Client: The target is glutaredoxin from Gammaproteobacteria: MRLTLFQRDHCHLCDLAYEVLVAAGVPDFDPVWIDGDAALEALYGMRIPVLRREDTAAELDWPFAADAVRQFLATS

The starting nanobody, numbered sequentially, is: QLQLVESGGGLVQAGGSMRLSCAASGSIRGYVMGWHRQAPGKQRELVAAIEGDRTAYDDSVKGRFTISRDNTKNTVYLQMNSLKVEDTAVYYCARYDFSYGYEIYWGQGTQVTVSS

A model of the two together, with the target as the first chain:
Amino acid sequence: MRLTLFQRDHCHLCDLAYEVLVAAGVPDFDPVWIDGDAALEALYGMRIPVLRREDTAAELDWPFAADAVRQFLATS
Amino acid sequence: QLQLVESGGGLVQAGGSMRLSCAASGSIRGYVMGWHRQAPGKQRELVAAIEGDRTAYDDSVKGRFTISRDNTKNTVYLQMNSLKVEDTAVYYCARYDFSYGYEIYWGQGTQVTVSS
């Protein structure tokens, strides 16, 4: 399963999201910094951090805790 | 290999309308899709982007341009109304791919020329 975390530099909530992903047992994800990308800033800038499943295109908006992450990853 | 083919460009009078299409050789469902443009001597710049039901526009085109898509036809559209000479550019379709890091796939472009 490929996971993307949309994030920004100097982002406290993004740091918390990393901690939540570790607590959820997520071993691997691809960070994508939206900084300086006009399309990503416009689509995600007010929502970050956002966890995205690349297999389903489903997204989980902040806030989320470890149990919500596990449920999100377990959904077909 | 993914191909993006833009069409619908051409010459139009200022104040006119034009619709661009971007046909993808693969699925666009679940991808961030965008229109960018590049005027002579300028950097390529965002025009509009879409993901799911969310849309975003550059301030210079808000209220005049509309991005949309048809997932069943794997096609993205750009409806351009109230065209200005400043809208003259090559328009490129883009698909963002995050499956192996971060990648943008570009079309070949279609010329839009707005005459006064």

Consultant: The structures here are computed rather than measured, so every effect on binding is a prediction.

Client: What does E to H at position 51 do? In the binder's CDR2, E51 forms a salt bridge with target R52 but lies near the like-charged E59.

Consultant: It ranks worse, so the start remains the working design. The variant has no reliable pose, leaving the cause unclear.

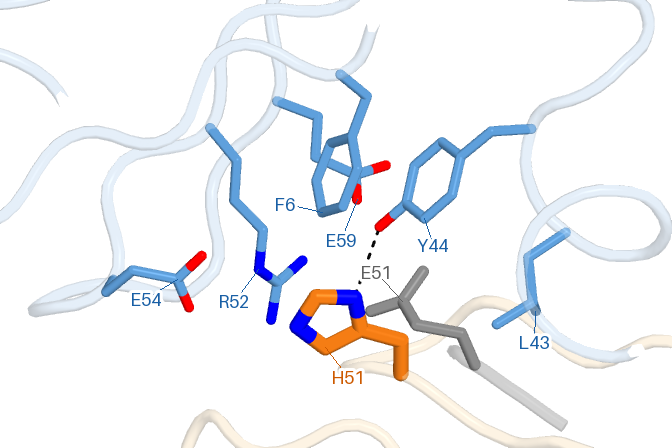
E to H at position 51, with the old side chain gray, the new one orange, and target residues including R52 and E59 blue. The close-ups each come from a single predicted structure, whose polar contacts are dashed; the description keeps to bonds found in a majority of the models.

Client: And Y to I at position 102? This CDR3 tyrosine hydrogen-bonds to target D37 and rests against L40.

Consultant: Predicted affinity increases, and this becomes the working design. Isoleucine contacts target V32, D37 and L40, while binder S99 trades its backbone hydrogen bond to target R2 for another to the same residue. Nonpolar packing here probably outweighs the tyrosine's hydrogen bond.

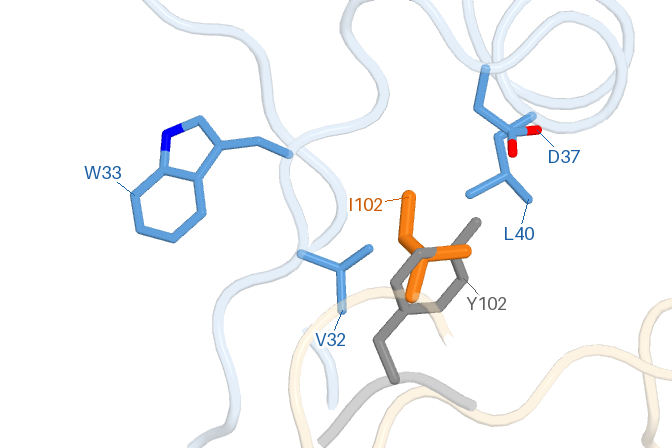
Y to I at position 102, near target V32, D37 and L40.

Client: What about V to I at position 32, in CDR1, where valine touches target L43?

Consultant: It ranks about the same, so valine stays. Isoleucine meets target Y44 instead, apparently an even exchange of contacts along one helix.

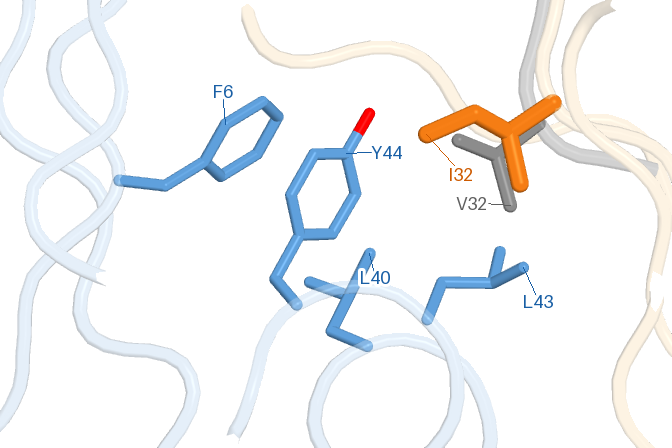
V to I at position 32, beside target L43 and Y44.

Client: Binder R54, in CDR2, lies against target R47 despite their shared charge. How does R to D at position 54 fare?

Consultant: It ranks far worse and is dropped. No dependable pose emerges. Opposite charges look attractive, but the long arginine may supply packing that a short aspartate cannot.

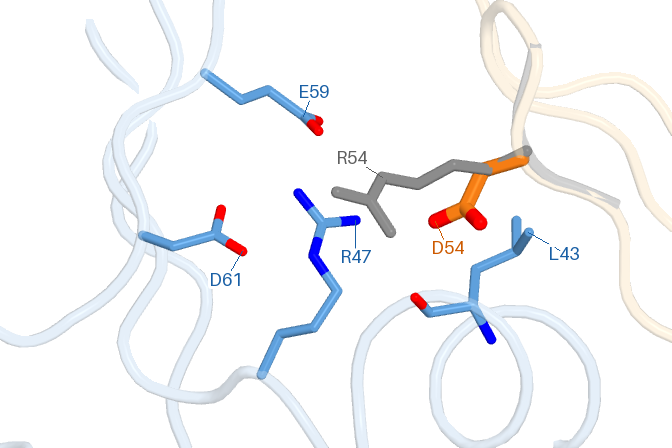
R to D at position 54, overlaid on the earlier pose, with target R47, E59 and D61.

Client: And G to R at position 101? This CDR3 glycine only grazes target V32.

Consultant: Predicted affinity decreases, so glycine stays. Arginine finds no lasting partner, and binder S99 loses its hydrogen bond to target R2. The loop may need glycine's flexibility.

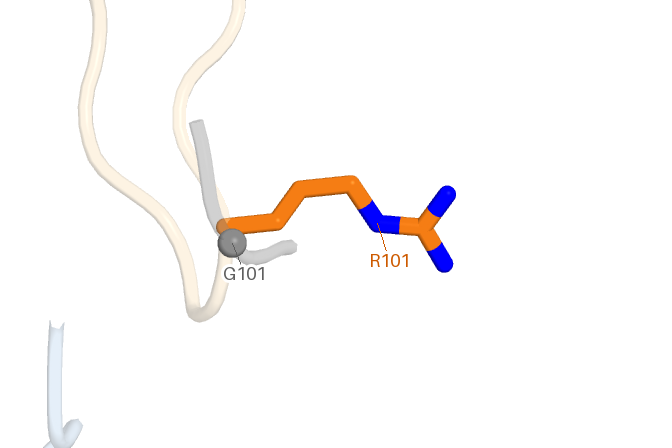
G to R at position 101, with no target residue close enough to draw.

Client: What happens with F to M at position 98? This CDR3 ring sits against target F6, V32 and L40.

Consultant: The variant ranks worse and is set aside. Methionine reaches the same residues, and binder Y96 gains a hydrogen bond to target D37, so the contacts alone don't explain it. A rigid ring may fill this hydrophobic patch better.

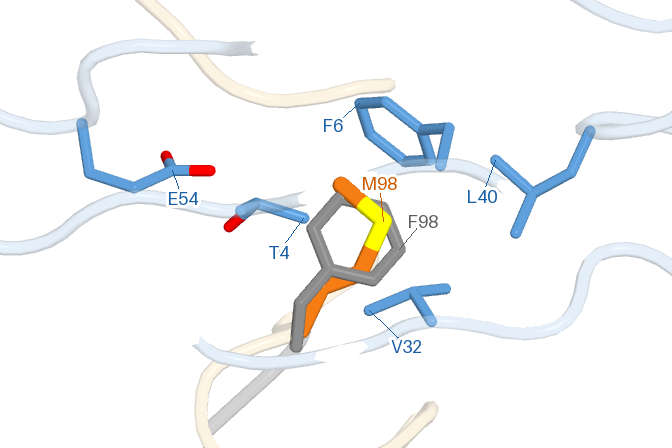
F to M at position 98, with target F6, V32 and L40.

Client: What about E to Q at position 51, removing the charge that pairs with target R52 and sits near E59?

Consultant: That is expected to enhance affinity, and it joins the working design. Glutamine only brushes target L43, Y44, R52, A57 and E59, but binder V32 gains contact with target Y44, and binder Y96 hydrogen-bonds to target D37. Relieving repulsion from E59 may be worth more than the salt bridge, though histidine shows that removing the acid is not sufficient.

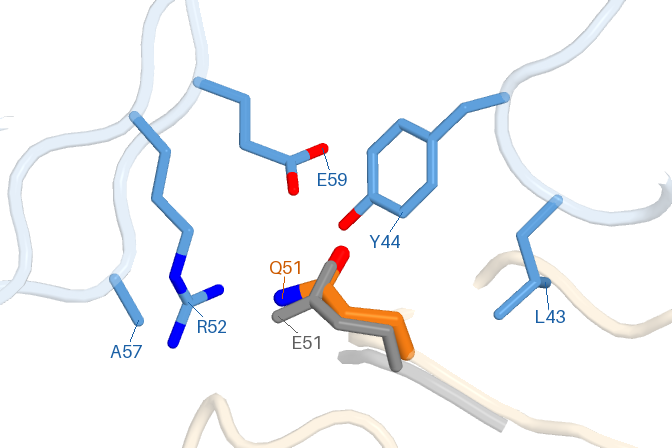
E to Q at position 51, among target L43, Y44, R52 and E59.

Client: Binder V32 now contacts target L40, L43 and Y44. What does V to L at position 32 do?

Consultant: It ranks worse, so valine remains. Leucine loses target L40, and binder A49 loses target A39. Binder F98 gains target T4 and R52, but binder D97 ends up near the like-charged target E54. Leucine's shape may nudge the interface out of register.

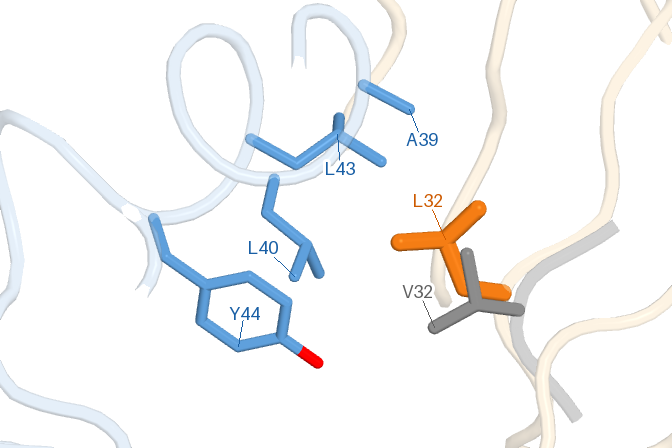
V to L at position 32, facing target L40, L43 and Y44.

Client: How about Y to D at position 96 with F to R at position 98? In CDR3, Y96 hydrogen-bonds to target D37 and touches A39 and L40, while F98 covers target F6, V32 and L40.

Consultant: Predicted affinity decreases sharply, and neither is kept. There is no trustworthy pose. Putting charges against largely nonpolar surface is probably costly, but the two effects cannot be separated.

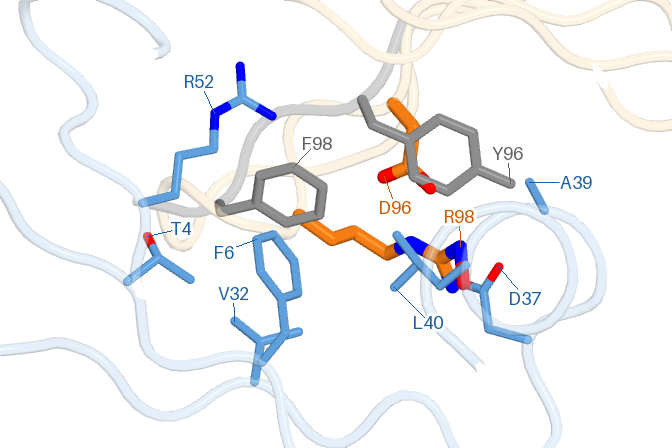
Y to D at position 96 and F to R at position 98, with target F6, V32, D37 and L40.

Client: And A to W at position 49 with S to W at position 99? The CDR2 alanine contacts target A39 and L43, and the CDR3 serine hydrogen-bonds to target R2.

Consultant: The pair ranks far worse and is discarded. Its placement is uncertain. Tryptophan at 49 could crowd the target helix, although either change might be responsible.

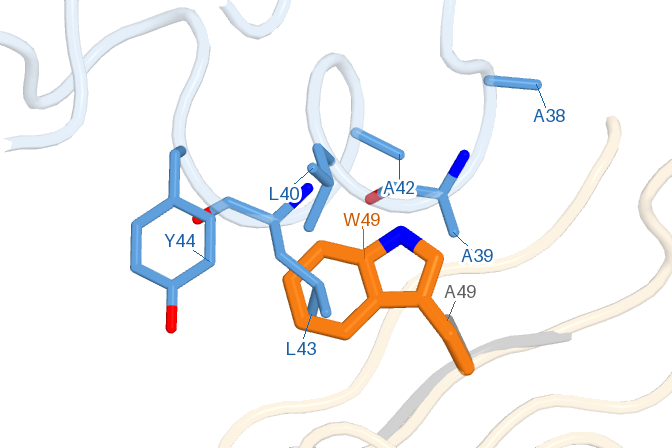
A to W at position 49, overlaid on the earlier pose, with target A39, A42 and L43.

Client: What does A to G at position 49 do at that same contact with target A39 and L43?

Consultant: It is expected to reduce affinity, so alanine stays. Glycine keeps only a faint contact with target L43, suggesting that the methyl group fills useful space.

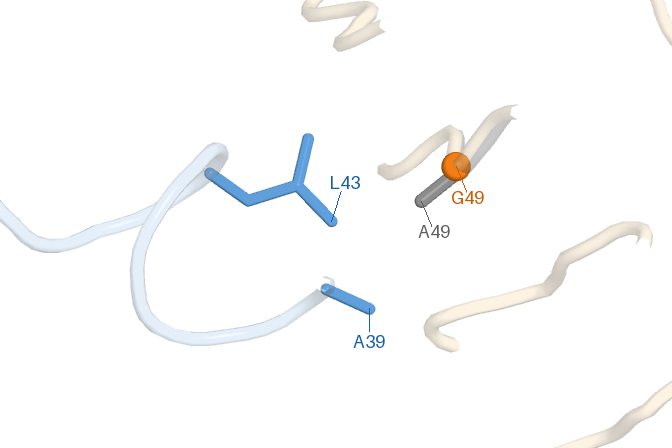
A to G at position 49, beside target A39 and L43.

Client: What about G to T at position 30 with Q to A at position 51? The CDR1 glycine makes a backbone hydrogen bond to target R52, and the glutamine skims target L43, Y44, R52, A57 and E59.

Consultant: Together they rank better, and both enter the working design. Threonine keeps the backbone bond and adds packing against target T56 and A57, while alanine settles on target L43. Binder F98 gains target T4 and binder I102 gains target D37, though binder V32 loses its packing against the helix. The new close contacts plausibly help, but neither change can take sole credit.

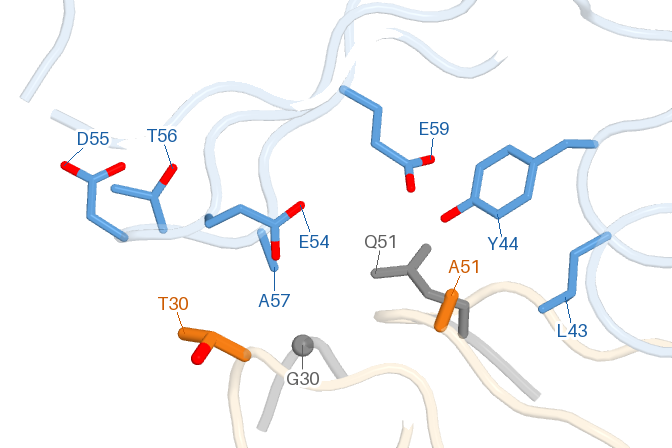
G to T at position 30 and Q to A at position 51, with target L43, T56 and A57.

Client: Binder V32 now only grazes target L43, Y44 and R52. How does V to W at position 32 fare?

Consultant: Predicted affinity decreases greatly, and valine is retained. No convincing pose is found. The space around valine is probably too small for an indole ring.

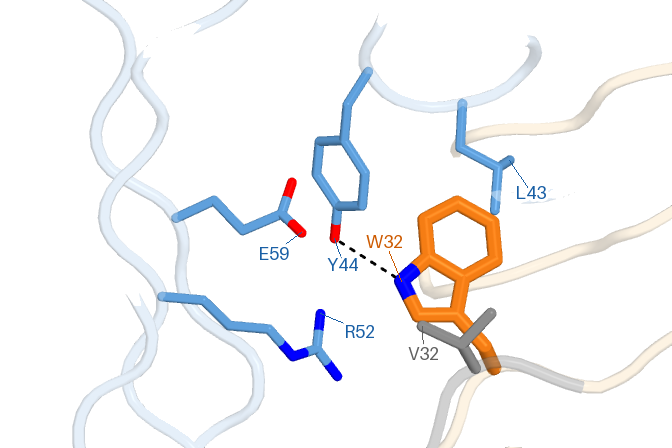
V to W at position 32, near target L43, Y44 and R52.

Client: And T to V at position 30, where threonine contacts target T56 and A57 and has the backbone bond to R52?

Consultant: The ranking is essentially unchanged, so threonine stays. The similarly shaped valine preserves all those contacts, which suggests that the hydroxyl is dispensable.

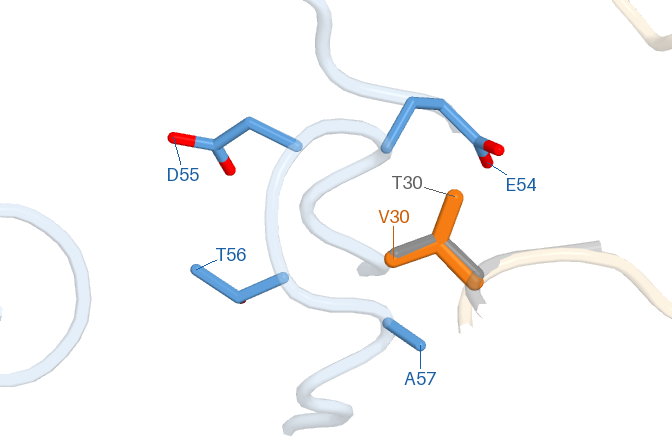
T to V at position 30, beside target T56 and A57.

Client: What of S to W at position 99 with I to K at position 102? Serine hydrogen-bonds to target R2, and isoleucine lies against target V32, D37 and L40.

Consultant: This variant ranks worse and is not kept. Tryptophan leans on target R2, lysine forms a salt bridge with target D37, and binder Y96 gains target L40. These apparently fail to repay the lost hydrogen bond and isoleucine packing.

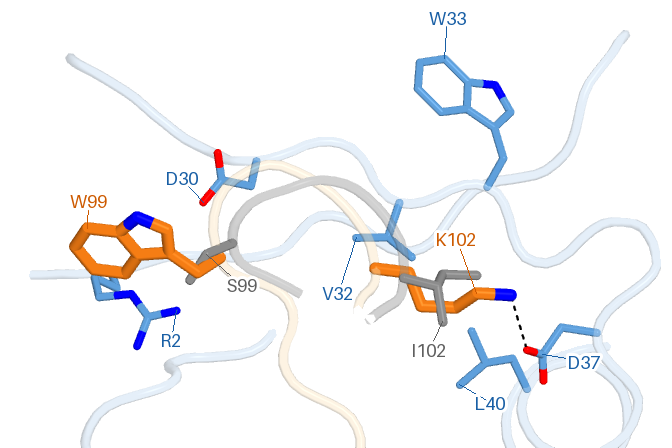
S to W at position 99 and I to K at position 102, with target R2, V32, D37 and L40.

Client: Binder F98 now covers target T4, F6, V32 and L40. What does F to I at position 98 do?

Consultant: It is expected to reduce affinity severely, so phenylalanine stays. Isoleucine touches target T4, F6 and E54 but misses V32 and L40. Binder V32 picks up target L40, while binder T30 loses target T56. The shorter, branched side chain seems unable to span the patch.

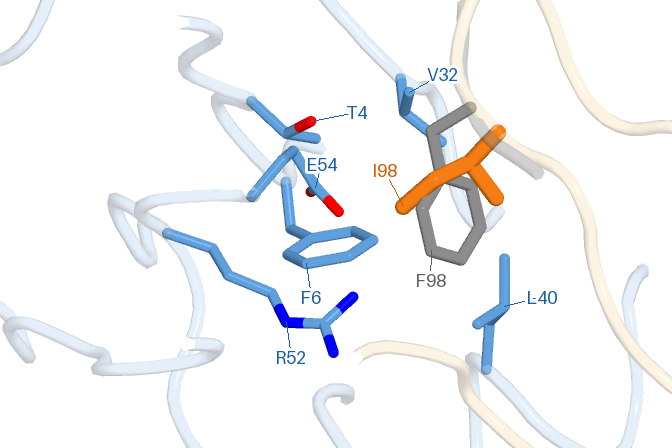
F to I at position 98, among target T4, F6, V32, L40 and E54.

Client: And D to W at position 97 with F to Y at position 98? The CDR3 aspartate forms a salt bridge with target R2, and phenylalanine covers that same patch.

Consultant: Predicted affinity decreases, and both are dropped. Tryptophan hardly reaches target R2. Tyrosine keeps target T4, F6 and V32 and hydrogen-bonds to R52 and E54, but loses L40. The cost could lie in the missing salt bridge, the more polar ring, or both.

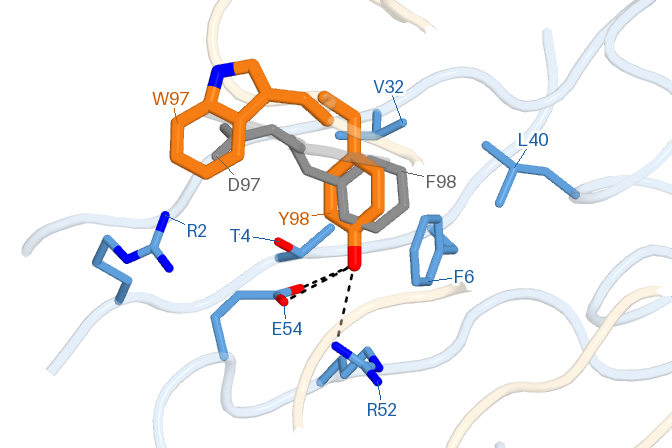
D to W at position 97 and F to Y at position 98, with target R2, F6, R52 and E54.

Client: How about Y to W at position 96 with D to W at position 97? Tyrosine now rests on target A39, and aspartate pairs with target R2.

Consultant: It ranks worse, leaving the working design unchanged. Binder W96 hydrogen-bonds to target D37 and contacts A39 and L40. Binder W97 lies against target R2, which gains a backbone bond from binder F98 but loses its salt bridge and its bond to binder S99. Binder A51 also loses target L43. These losses may outweigh the added packing.

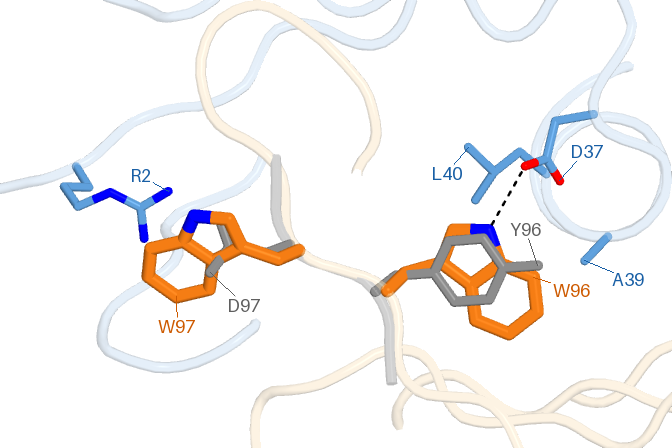
Y to W at position 96 and D to W at position 97, with target R2, D37, A39 and L40.

Client: What about T to G at position 30 with F to R at position 98? Threonine has its backbone bond to target R52 and touches T56 and A57, while phenylalanine spans target T4, F6, V32 and L40.

Consultant: The variant ranks far worse and is rejected. It cannot be placed reliably. A charge on the hydrophobic patch is a likely cause, though losing threonine's packing may contribute.

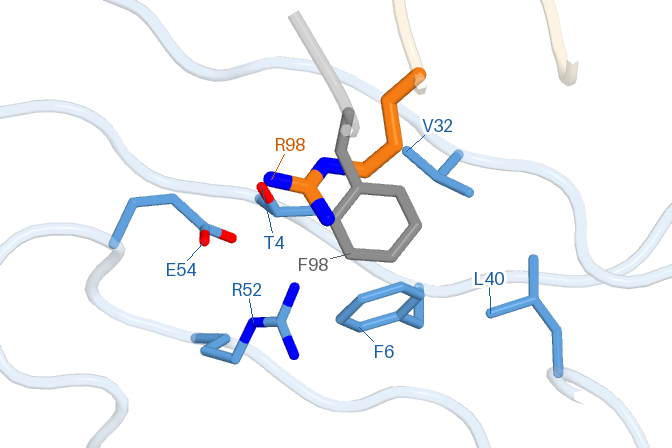
F to R at position 98, facing target T4, F6, V32 and L40.

Client: Which design comes out best overall?

Consultant: The working design with G to T at position 30, E to A at position 51 and Y to I at position 102. It ranks far better than the start, and its interface is predicted with confidence: QLQLVESGGGLVQAGGSMRLSCAASGSIRTYVMGWHRQAPGKQRELVAAIAGDRTAYDDSVKGRFTISRDNTKNTVYLQMNSLKVEDTAVYYCARYDFSYGIEIYWGQGTQVTVSS

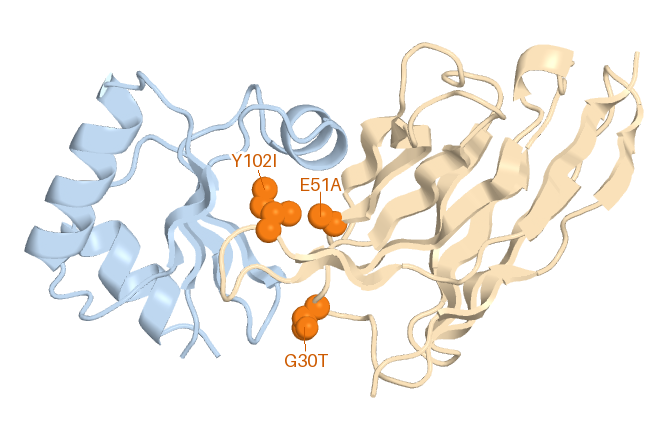
The final complex, with the target pale blue, the binder pale orange, and side chains that differ from the start as orange spheres.

Client: So what does this target want from a binder?

Consultant: The predictions favor closely fitted nonpolar contacts. In CDR3, that means phenylalanine at 98 across target T4, F6, V32 and L40, isoleucine at 102 on the adjoining surface, and glycine at 101. Along the target helix from A38 to L43, they favor alanine at binder positions 49 and 51, alongside contacts from binder L46, A56 and Y96, none of which is varied alone. Branched side chains suit CDR1: threonine or valine at 30, and valine or isoleucine at 32.

They also favor keeping binder R54 against target R47, and probably binder D97 and S99 as polar partners for target R2, though those two change only in pairs of changes. They disfavor aspartate at 54, tryptophan at 32 and probably 49, and charged replacements at 96, 98 and 102. A new salt bridge or hydrogen bond is no assurance of higher predicted affinity here when it costs well-fitted packing.